Q: This site on the DUF4176 domain-containing protein from Listeria mixes strand backbone, hydrophobic side chains and charged loops. How can a nanobody cover the greasy parts while satisfying the polar groups it takes out of water?

The target is: MLLSVGSVVYLNEGRVKIVIMTRYPLVEAENKKMYFDYMGSKFPEGLDPKQTIYFNEENIDSVVFEGYQDEEEKRYQVVLQELVKNSEYEKGAVSSILRT

The starting nanobody is: QVQLQESGGGLVQAGGSLRLSCAASGFVSRINRTGWYRQAPGKEREFVAAIRKDGITYYADSVKGRFTISRDNAKNTVYLQMNSLKPEDTAVYYCAASEITKSGLRIYWGQGTQVTVSS

Modelled complex:
């Protein structure tokens, strides 16, 4: 299960908090579309359309706060699992990107 | 932090040329890829061209042979030379740069520059 929107984390070697804005974001990088587990923004500023960060569970160092969760979020987690399972896109990974 | 500033957009007649510039400032040594994207009214943003740190270039099929991406490392500036422009090239052109670290993929965007090609 993915962290909910509004969750706050520290990323590996990151010095600032990141708030999770999106799950299963699609991004075009390396001349192809790929997906990540999360897109986030700097806490507490929030969304900055000129600067975003995309990351996966393995990029998370620690969870500072888990965001709001209710029955609607539980139902959406099922949708997210299906999106990931059936994704036509390659999952982005720092290690695979850095290899090239 | 990386900041990107586009320039060189404008109005041009079909068949004409423009050169877009994307000047990068800040911690630019970690940028691994810089590219151009465009968005026409009512359409999704689409890839145009990119150049990697190692010099490898990529182009969308729709612009191959007409557009050339290049980089001046001394100026930290990436250029998009656009030749044989068509009305369908009309869009806001965005520069984007990415860096990849253990924290993930970070993408920086410019504000965009308008390119209008009149028939």
């Amino acid at each position: 299960m993915l962290l909910s929107v509004g969750s706050v984390v520290y990323l590996n070697e990151g010095r600032v908090k990141i708030v999770i804005m999106t799950r299963y974001p699609l991004v075009e990088a390396e001349n192809k579309k790929m997906y990540f587990d999360y897109m986030g923004s700097k806490f507490p500023e929030g969304l900055d359309p000129k600067q975003t960060i995309y990351f996966n569970e393995e990029n998370i160092d620690s969870v500072v706060f888990e965001g709001y969760q209710d029955e609607e979020e539980k139902r959406y987690q099922v949708v997210l699992q299906e999106l990931v399972k059936n994704s036509e896109y390659e999952k982005g990974a720092v290690s695979s990107i850095l290899r090239t | 932090q990386v900041q990107l500033q586009e320039s060189g957009g404008g109005l041009v007649q079909a068949g004409g040329s423009l050169r877009l510039s994307c000047a990068a400032s800040g911690f630019v040594s970690r940028i691994n890829r810089t590219g151009w994207y465009r968005q026409a009214p009512g359409k999704e943003r689409e890839f145009v061209a990119a150049i990697r740190k190692d010099g490898i270039t990529y182009y969308a099929d729709s612009v191959k042979g007409r557009f050339t991406i290049s980089r001046d490392n001394a100026k930290n500036t990436v250029y998009l030379q656009m030749n044989s422009l068509k009305p369908e090239d009309t869009a806001v052109y965005y520069c984007a740069a990415s860096e990849i670290t253990k924290s993930g993929l970070r993408i920086y965007w410019g504000q965009g520059t308008q390119v209008t090609v009149s028939s």

A: We can compare substitutions, numbering each chain sequentially rather than by an antibody scheme. Residues are the binder's unless I assign them to the target. Every structure and effect here comes from computed models of the interface, not from measurement.

Q: How does G104Y compare with the starting design in affinity?

A: It is predicted to outperform it by far. In CDR3, G104 only grazes the target, whereas tyrosine packs against target L11 and I53, probably burying hydrophobic surface that glycine cannot cover. R33 also gains a salt bridge to target E30. This candidate becomes the working design.

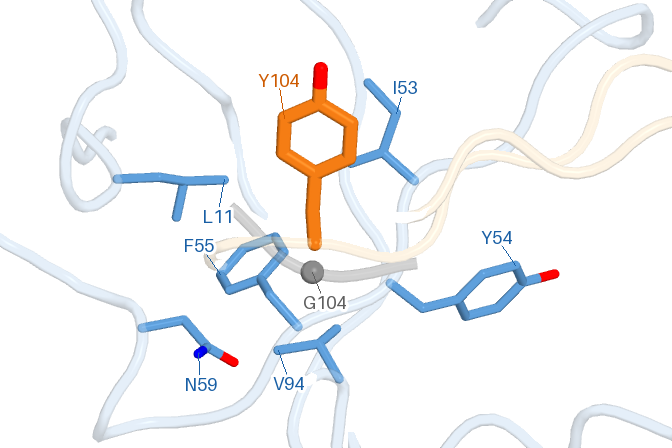
G104Y near target L11 and I53, with the old residue gray, the new one orange and target residues blue. The close-ups each come from a single predicted structure, whose polar contacts are dashed; some don't hold up in repeat predictions, and the text doesn't count them.

Q: Is Y58F+Y59S a gain or a loss for binding?

A: Seemingly a wash, by prediction. In CDR2, F58 keeps tyrosine's contact with target E30, suggesting the hydroxyl is dispensable. Position 59 hardly reaches target N31 either way.

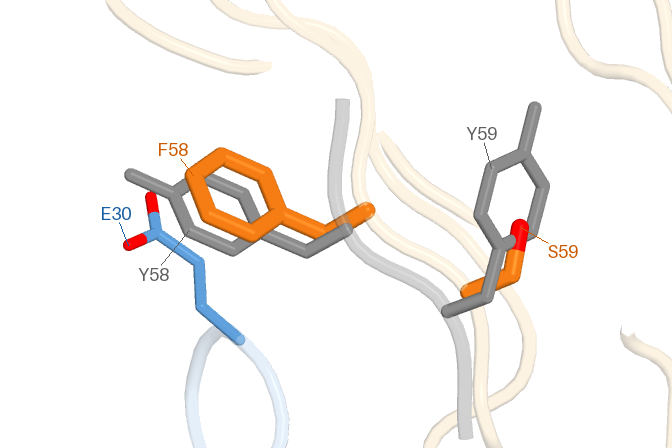
Y58F+Y59S with target E30.

Q: Does R52H+I107S damage binding?

A: It does; predicted binding suffers badly. H52 trades arginine's hydrogen bond to the target T100 backbone for one to target E30. S107 keeps the backbone pairing with target T52 but loses the packing against target Y54. Either change could be responsible.

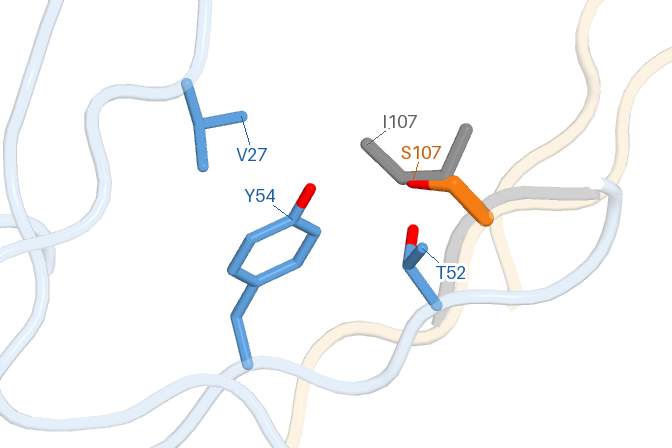
I107S with target V27, T52 and Y54.

Q: Would ordering Y58K+I100V give me a better binder?

A: No, an equivalent one is expected. K58 still lies against target E30, and the shorter V100 still reaches target I97 and L98. Neither substitution is kept.

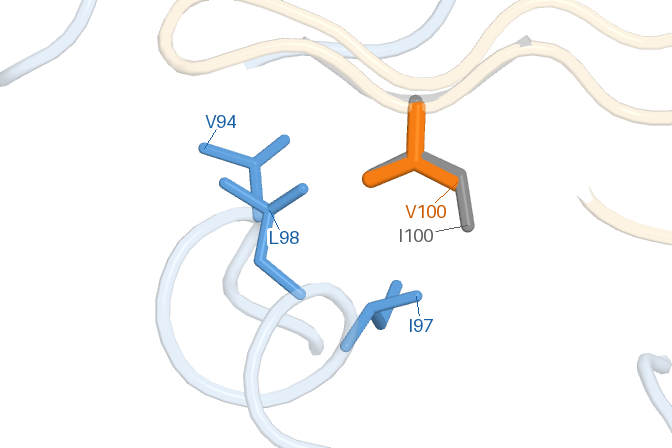
I100V with target V94, I97 and L98.

Q: How does S103T+Y104I compare with the working design?

A: It falls short in predicted affinity. T103 touches target N12 but loses serine's hydrogen bond to its backbone, while I104 holds target I53 and lets go of L11. Both losses could matter.

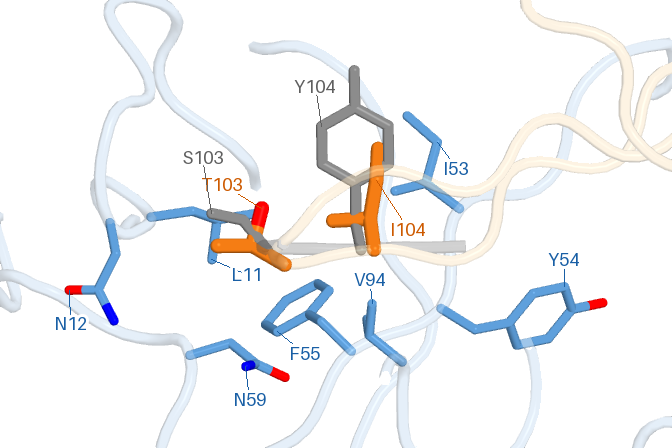
S103T+Y104I with target L11, N12 and I53.

Q: Is R106Q a gain or a loss?

A: A loss, as modelled. Glutamine rests on target I53 as arginine does, although Q1 loses its hydrogen bond to target Q51. The missing positive charge may matter, but the local contacts don't explain the result.

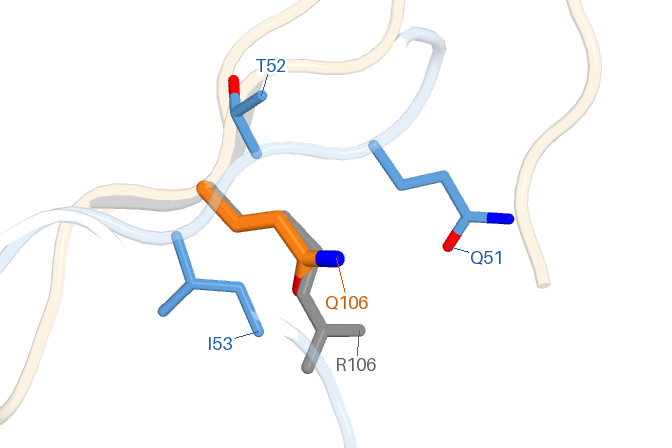
R106Q with target Q51, T52 and I53.

Q: Assess whether I107Y+Y108N damages binding.

A: It does, severely, in the prediction. Y107 adds contacts with target V27 and the E28 backbone, but N108 largely gives up the ring's packing against target Q51. R33 also loses its salt bridge. Extra bulk at 107 may shift the binder, though the two effects aren't separated.

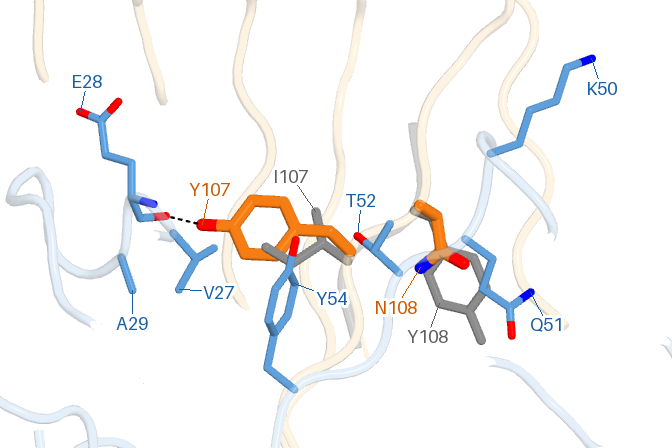
I107Y+Y108N with target V27, E28, Q51 and Y54.

Q: Would R33G give me a better binder?

A: No, a comparable one is predicted. This CDR1 glycine abandons arginine's salt bridge to target E30 and hydrogen bonds to target I97 and T100. R52 comes into contact with target E30, perhaps compensating. The working design stands.

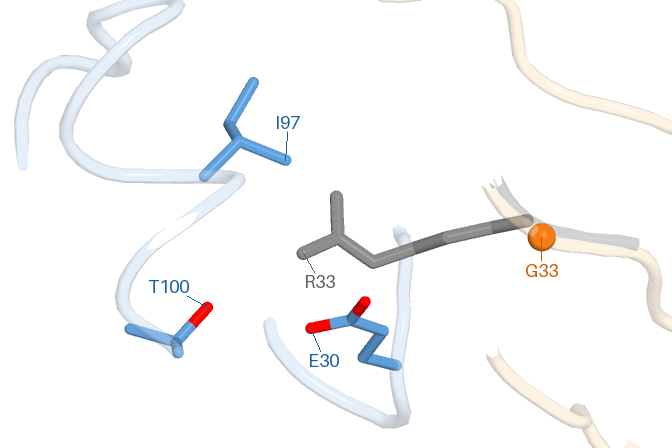
R33G with target E30, I97 and T100.

Q: How does R52K+I107P compare in affinity?

A: It is predicted to fall far short. This candidate cannot be placed reliably, so its contacts are unknown. Proline lacks an amide hydrogen and could disrupt the backbone pairing with target T52, while lysine may not reproduce arginine's bond to target T100.

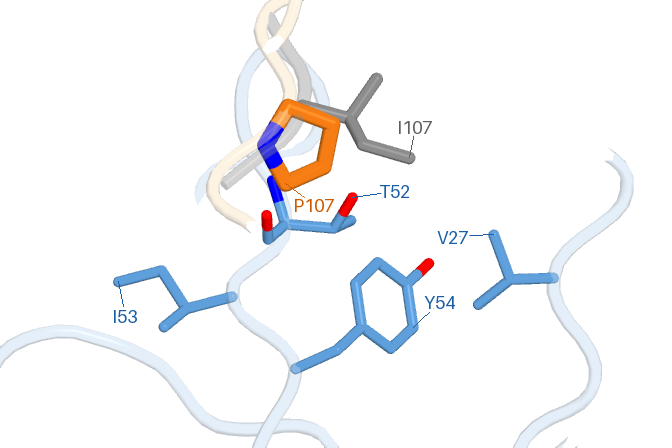
I107P laid onto the earlier design's pose, with target T52 and Y54.

Q: Is I107W a gain or a loss?

A: A large predicted loss. Tryptophan retains the contacts with target T52 and Y54 and adds target V27 and A29. However, L105 comes off target Y54, and R33 loses hydrogen bonds to the target backbone. The big ring seems to fit at its neighbours' expense.

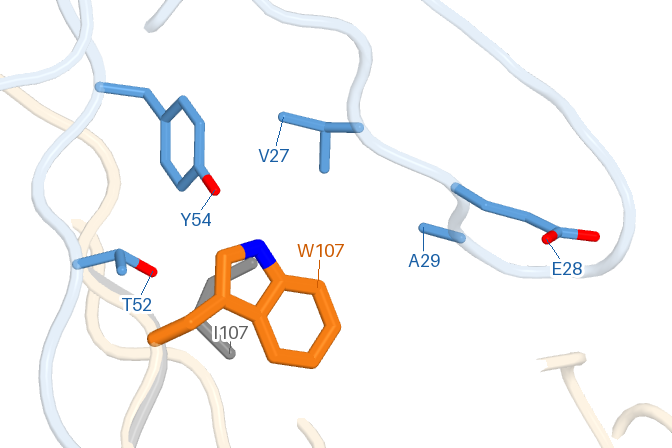
I107W with target V27, A29, T52 and Y54.

Q: Does S98L+I100V damage binding?

A: It doesn't; predicted binding improves. S98 has no stable contact, whereas leucine brushes target A29. V100 adds target V94 to the existing contacts with target I97 and L98. A snugger hydrophobic fit is plausible, but neither substitution appears alone. Both enter the working design.

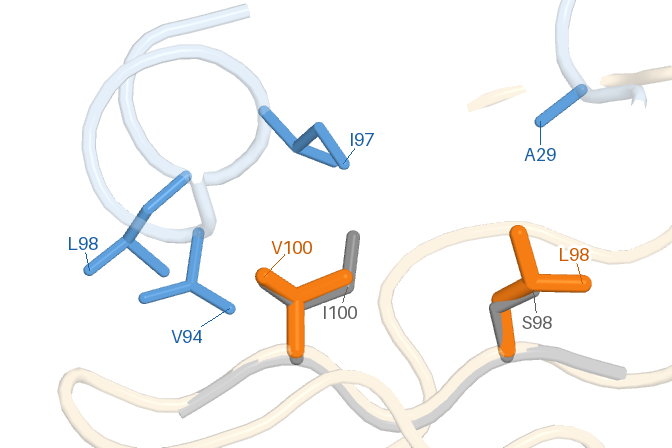
S98L+I100V with target A29, V94, I97 and L98.

Q: Would ordering S103L+L105V give me a better binder?

A: No, a worse one is expected. L103 lies against target N12 and E13 but cannot make serine's side-chain hydrogen bond. V105 still touches target F36 and pairs with the target Y54 backbone, yet no longer packs against that residue, perhaps for lack of reach.

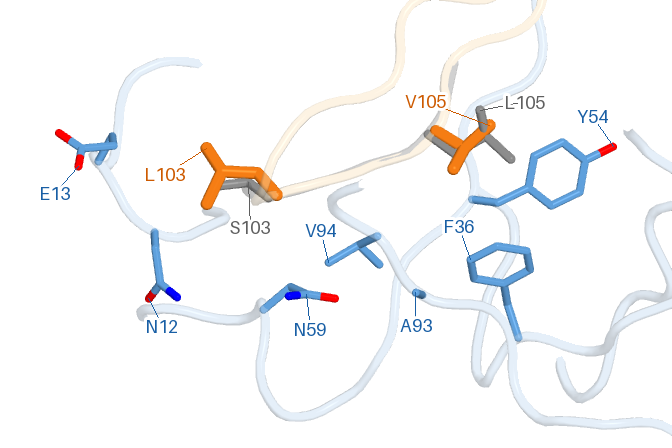
S103L+L105V with target N12, E13, F36 and Y54.

Q: How does R33A compare with the working design?

A: It outperforms it in the prediction. Alanine sheds arginine's polar contacts and settles against target L98. R52 takes over the salt bridge to target E30, touches target L98 and bonds to the target R99 backbone. Glycine gives no gain, albeit in an earlier background, so the methyl group may matter. R33A is carried forward.

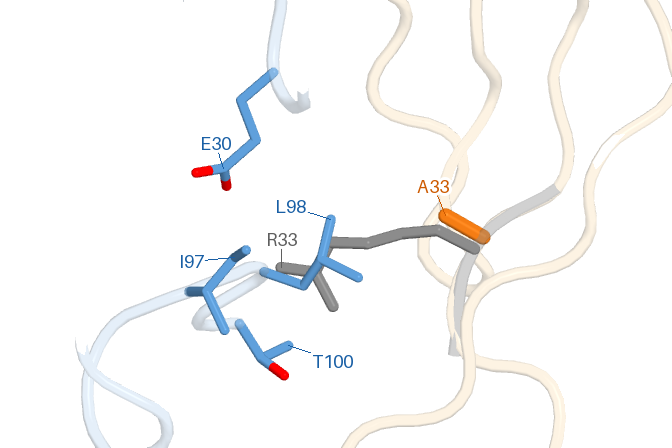
R33A with target E30, I97, L98 and T100.

Q: Is Y104P a gain or a loss?

A: A heavy loss, as computed. Proline still touches target L11 and I53, but A33 and R52 lose target L98, and V100 loses target I97. Its constrained backbone may reshape CDR3.

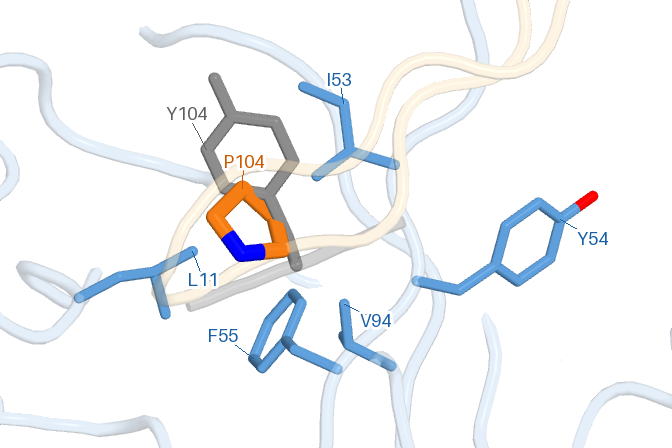
Y104P with target L11, I53 and F55.

Q: Assess whether T101L+Y104F damages binding.

A: It doesn't; predicted binding is stable. F104 covers target L11 and I53 like tyrosine, suggesting the hydroxyl adds little. Position 101 only skims target V94 before and after. Neither change is adopted.

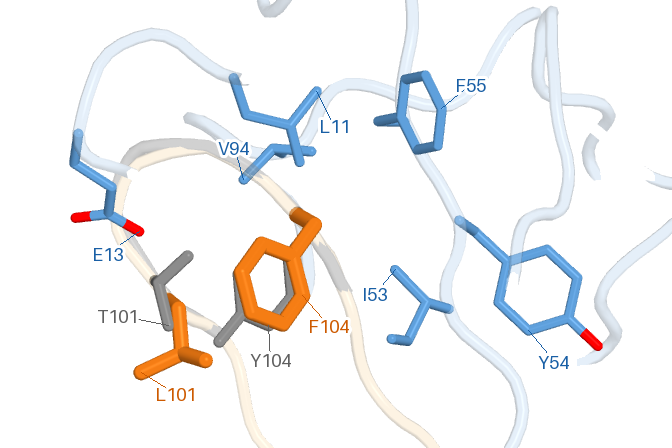
T101L+Y104F with target L11, I53 and V94.

Q: Would S103H give me a better binder?

A: No, an equivalent one, by prediction. Histidine replaces serine's bond to the target N12 backbone with another hydrogen bond to that residue, which may explain why it is tolerated. Serine stays.

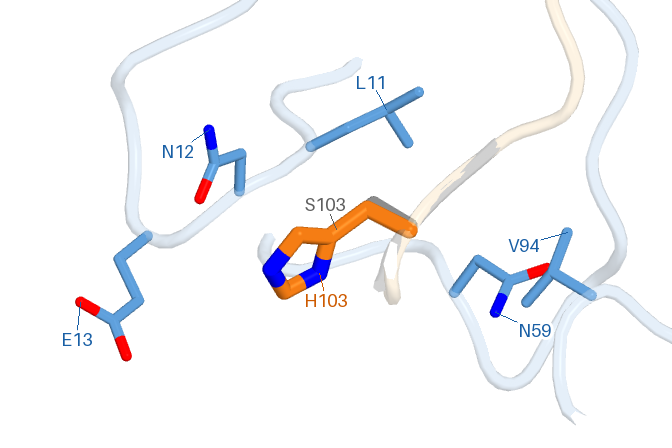
S103H with target L11, N12 and E13.

Q: How does V100A+Y104P compare in affinity?

A: It is predicted to fall far behind. A100 keeps target L98 but loses I97, and although P104 adds target F55, R52 loses its salt bridge. Proline alone is already very costly, so alanine's share is unclear.

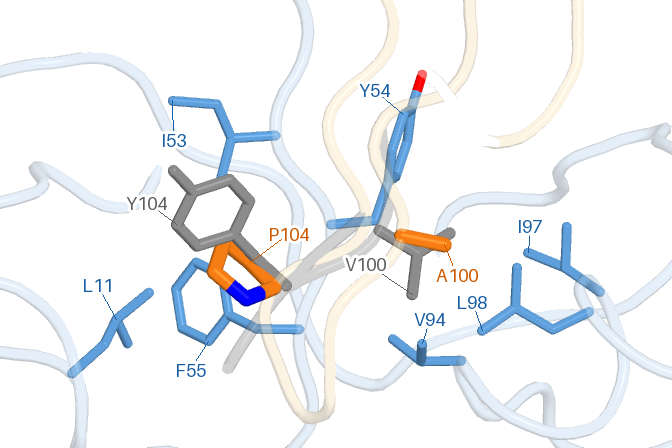
V100A+Y104P with target L11, I53, F55, I97 and L98.

Q: Is A33Y+R52L a gain or a loss?

A: A large modelled loss. Y33 leaves target L98 for target A29 and E30. L52 can form neither the salt bridge to target E30 nor the hydrogen bond to target R99. Crowding, lost polar bonds or both may be the cause.

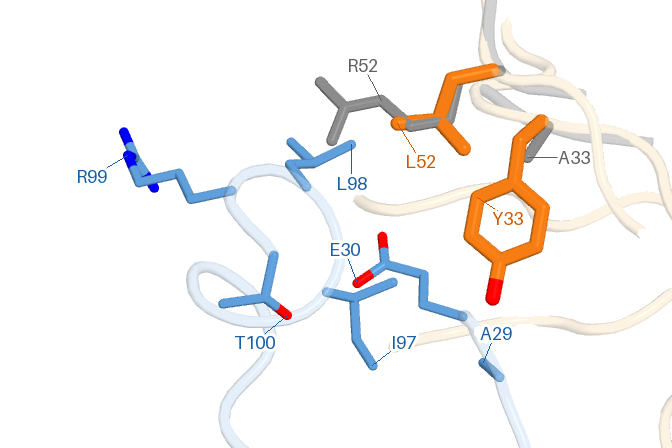
A33Y+R52L with target A29, E30, L98 and R99.

Q: Does Y104M damage binding?

A: It doesn't; predicted binding holds steady. Flexible methionine spans target L11 and I53 as tyrosine does, so an aromatic ring appears unnecessary. The working design keeps tyrosine.

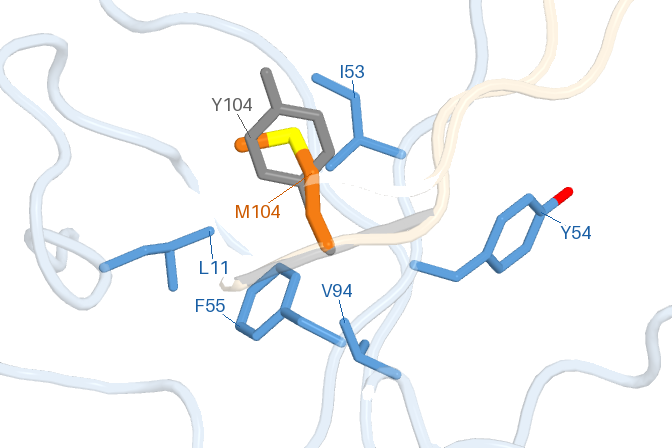
Y104M with target L11 and I53.

Q: Which candidate is best overall?

A: The one carrying R33A+S98L+I100V+G104Y. Its interface is modelled with confidence, and it is predicted to bind far better than the start.

Its sequence is: QVQLQESGGGLVQAGGSLRLSCAASGFVSRINATGWYRQAPGKEREFVAAIRKDGITYYADSVKGRFTISRDNAKNTVYLQMNSLKPEDTAVYYCAALEVTKSYLRIYWGQGTQVTVSS

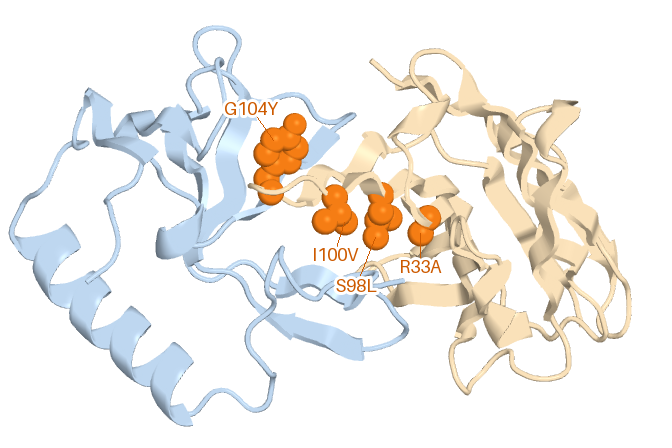
The final complex, with the target pale blue, the binder pale orange and side chains differing from the start as orange spheres.

Q: What does this target want from a binder?

A: The predictions favor backbone pairing of L105, I107 and W109 with target Y54, T52 and K50, flanked by fitted hydrophobic side chains. Position 104 does best covering both target L11 and I53, with tyrosine, phenylalanine or methionine. Alanine at 33, leucine at 98 and valine at 100 suit the patch around target I97 and L98. Among polar residues, the predictions favor arginine at 106 and, less certainly because the losses come from paired substitutions, arginine at 52 facing target E30 and a hydrogen-bonding residue at 103 facing target N12.

They argue against glycine or proline at 104 and tryptophan at 107. Every candidate replacing I107 fares far worse, even those that touch more of the target, so the predictions favor keeping that isoleucine.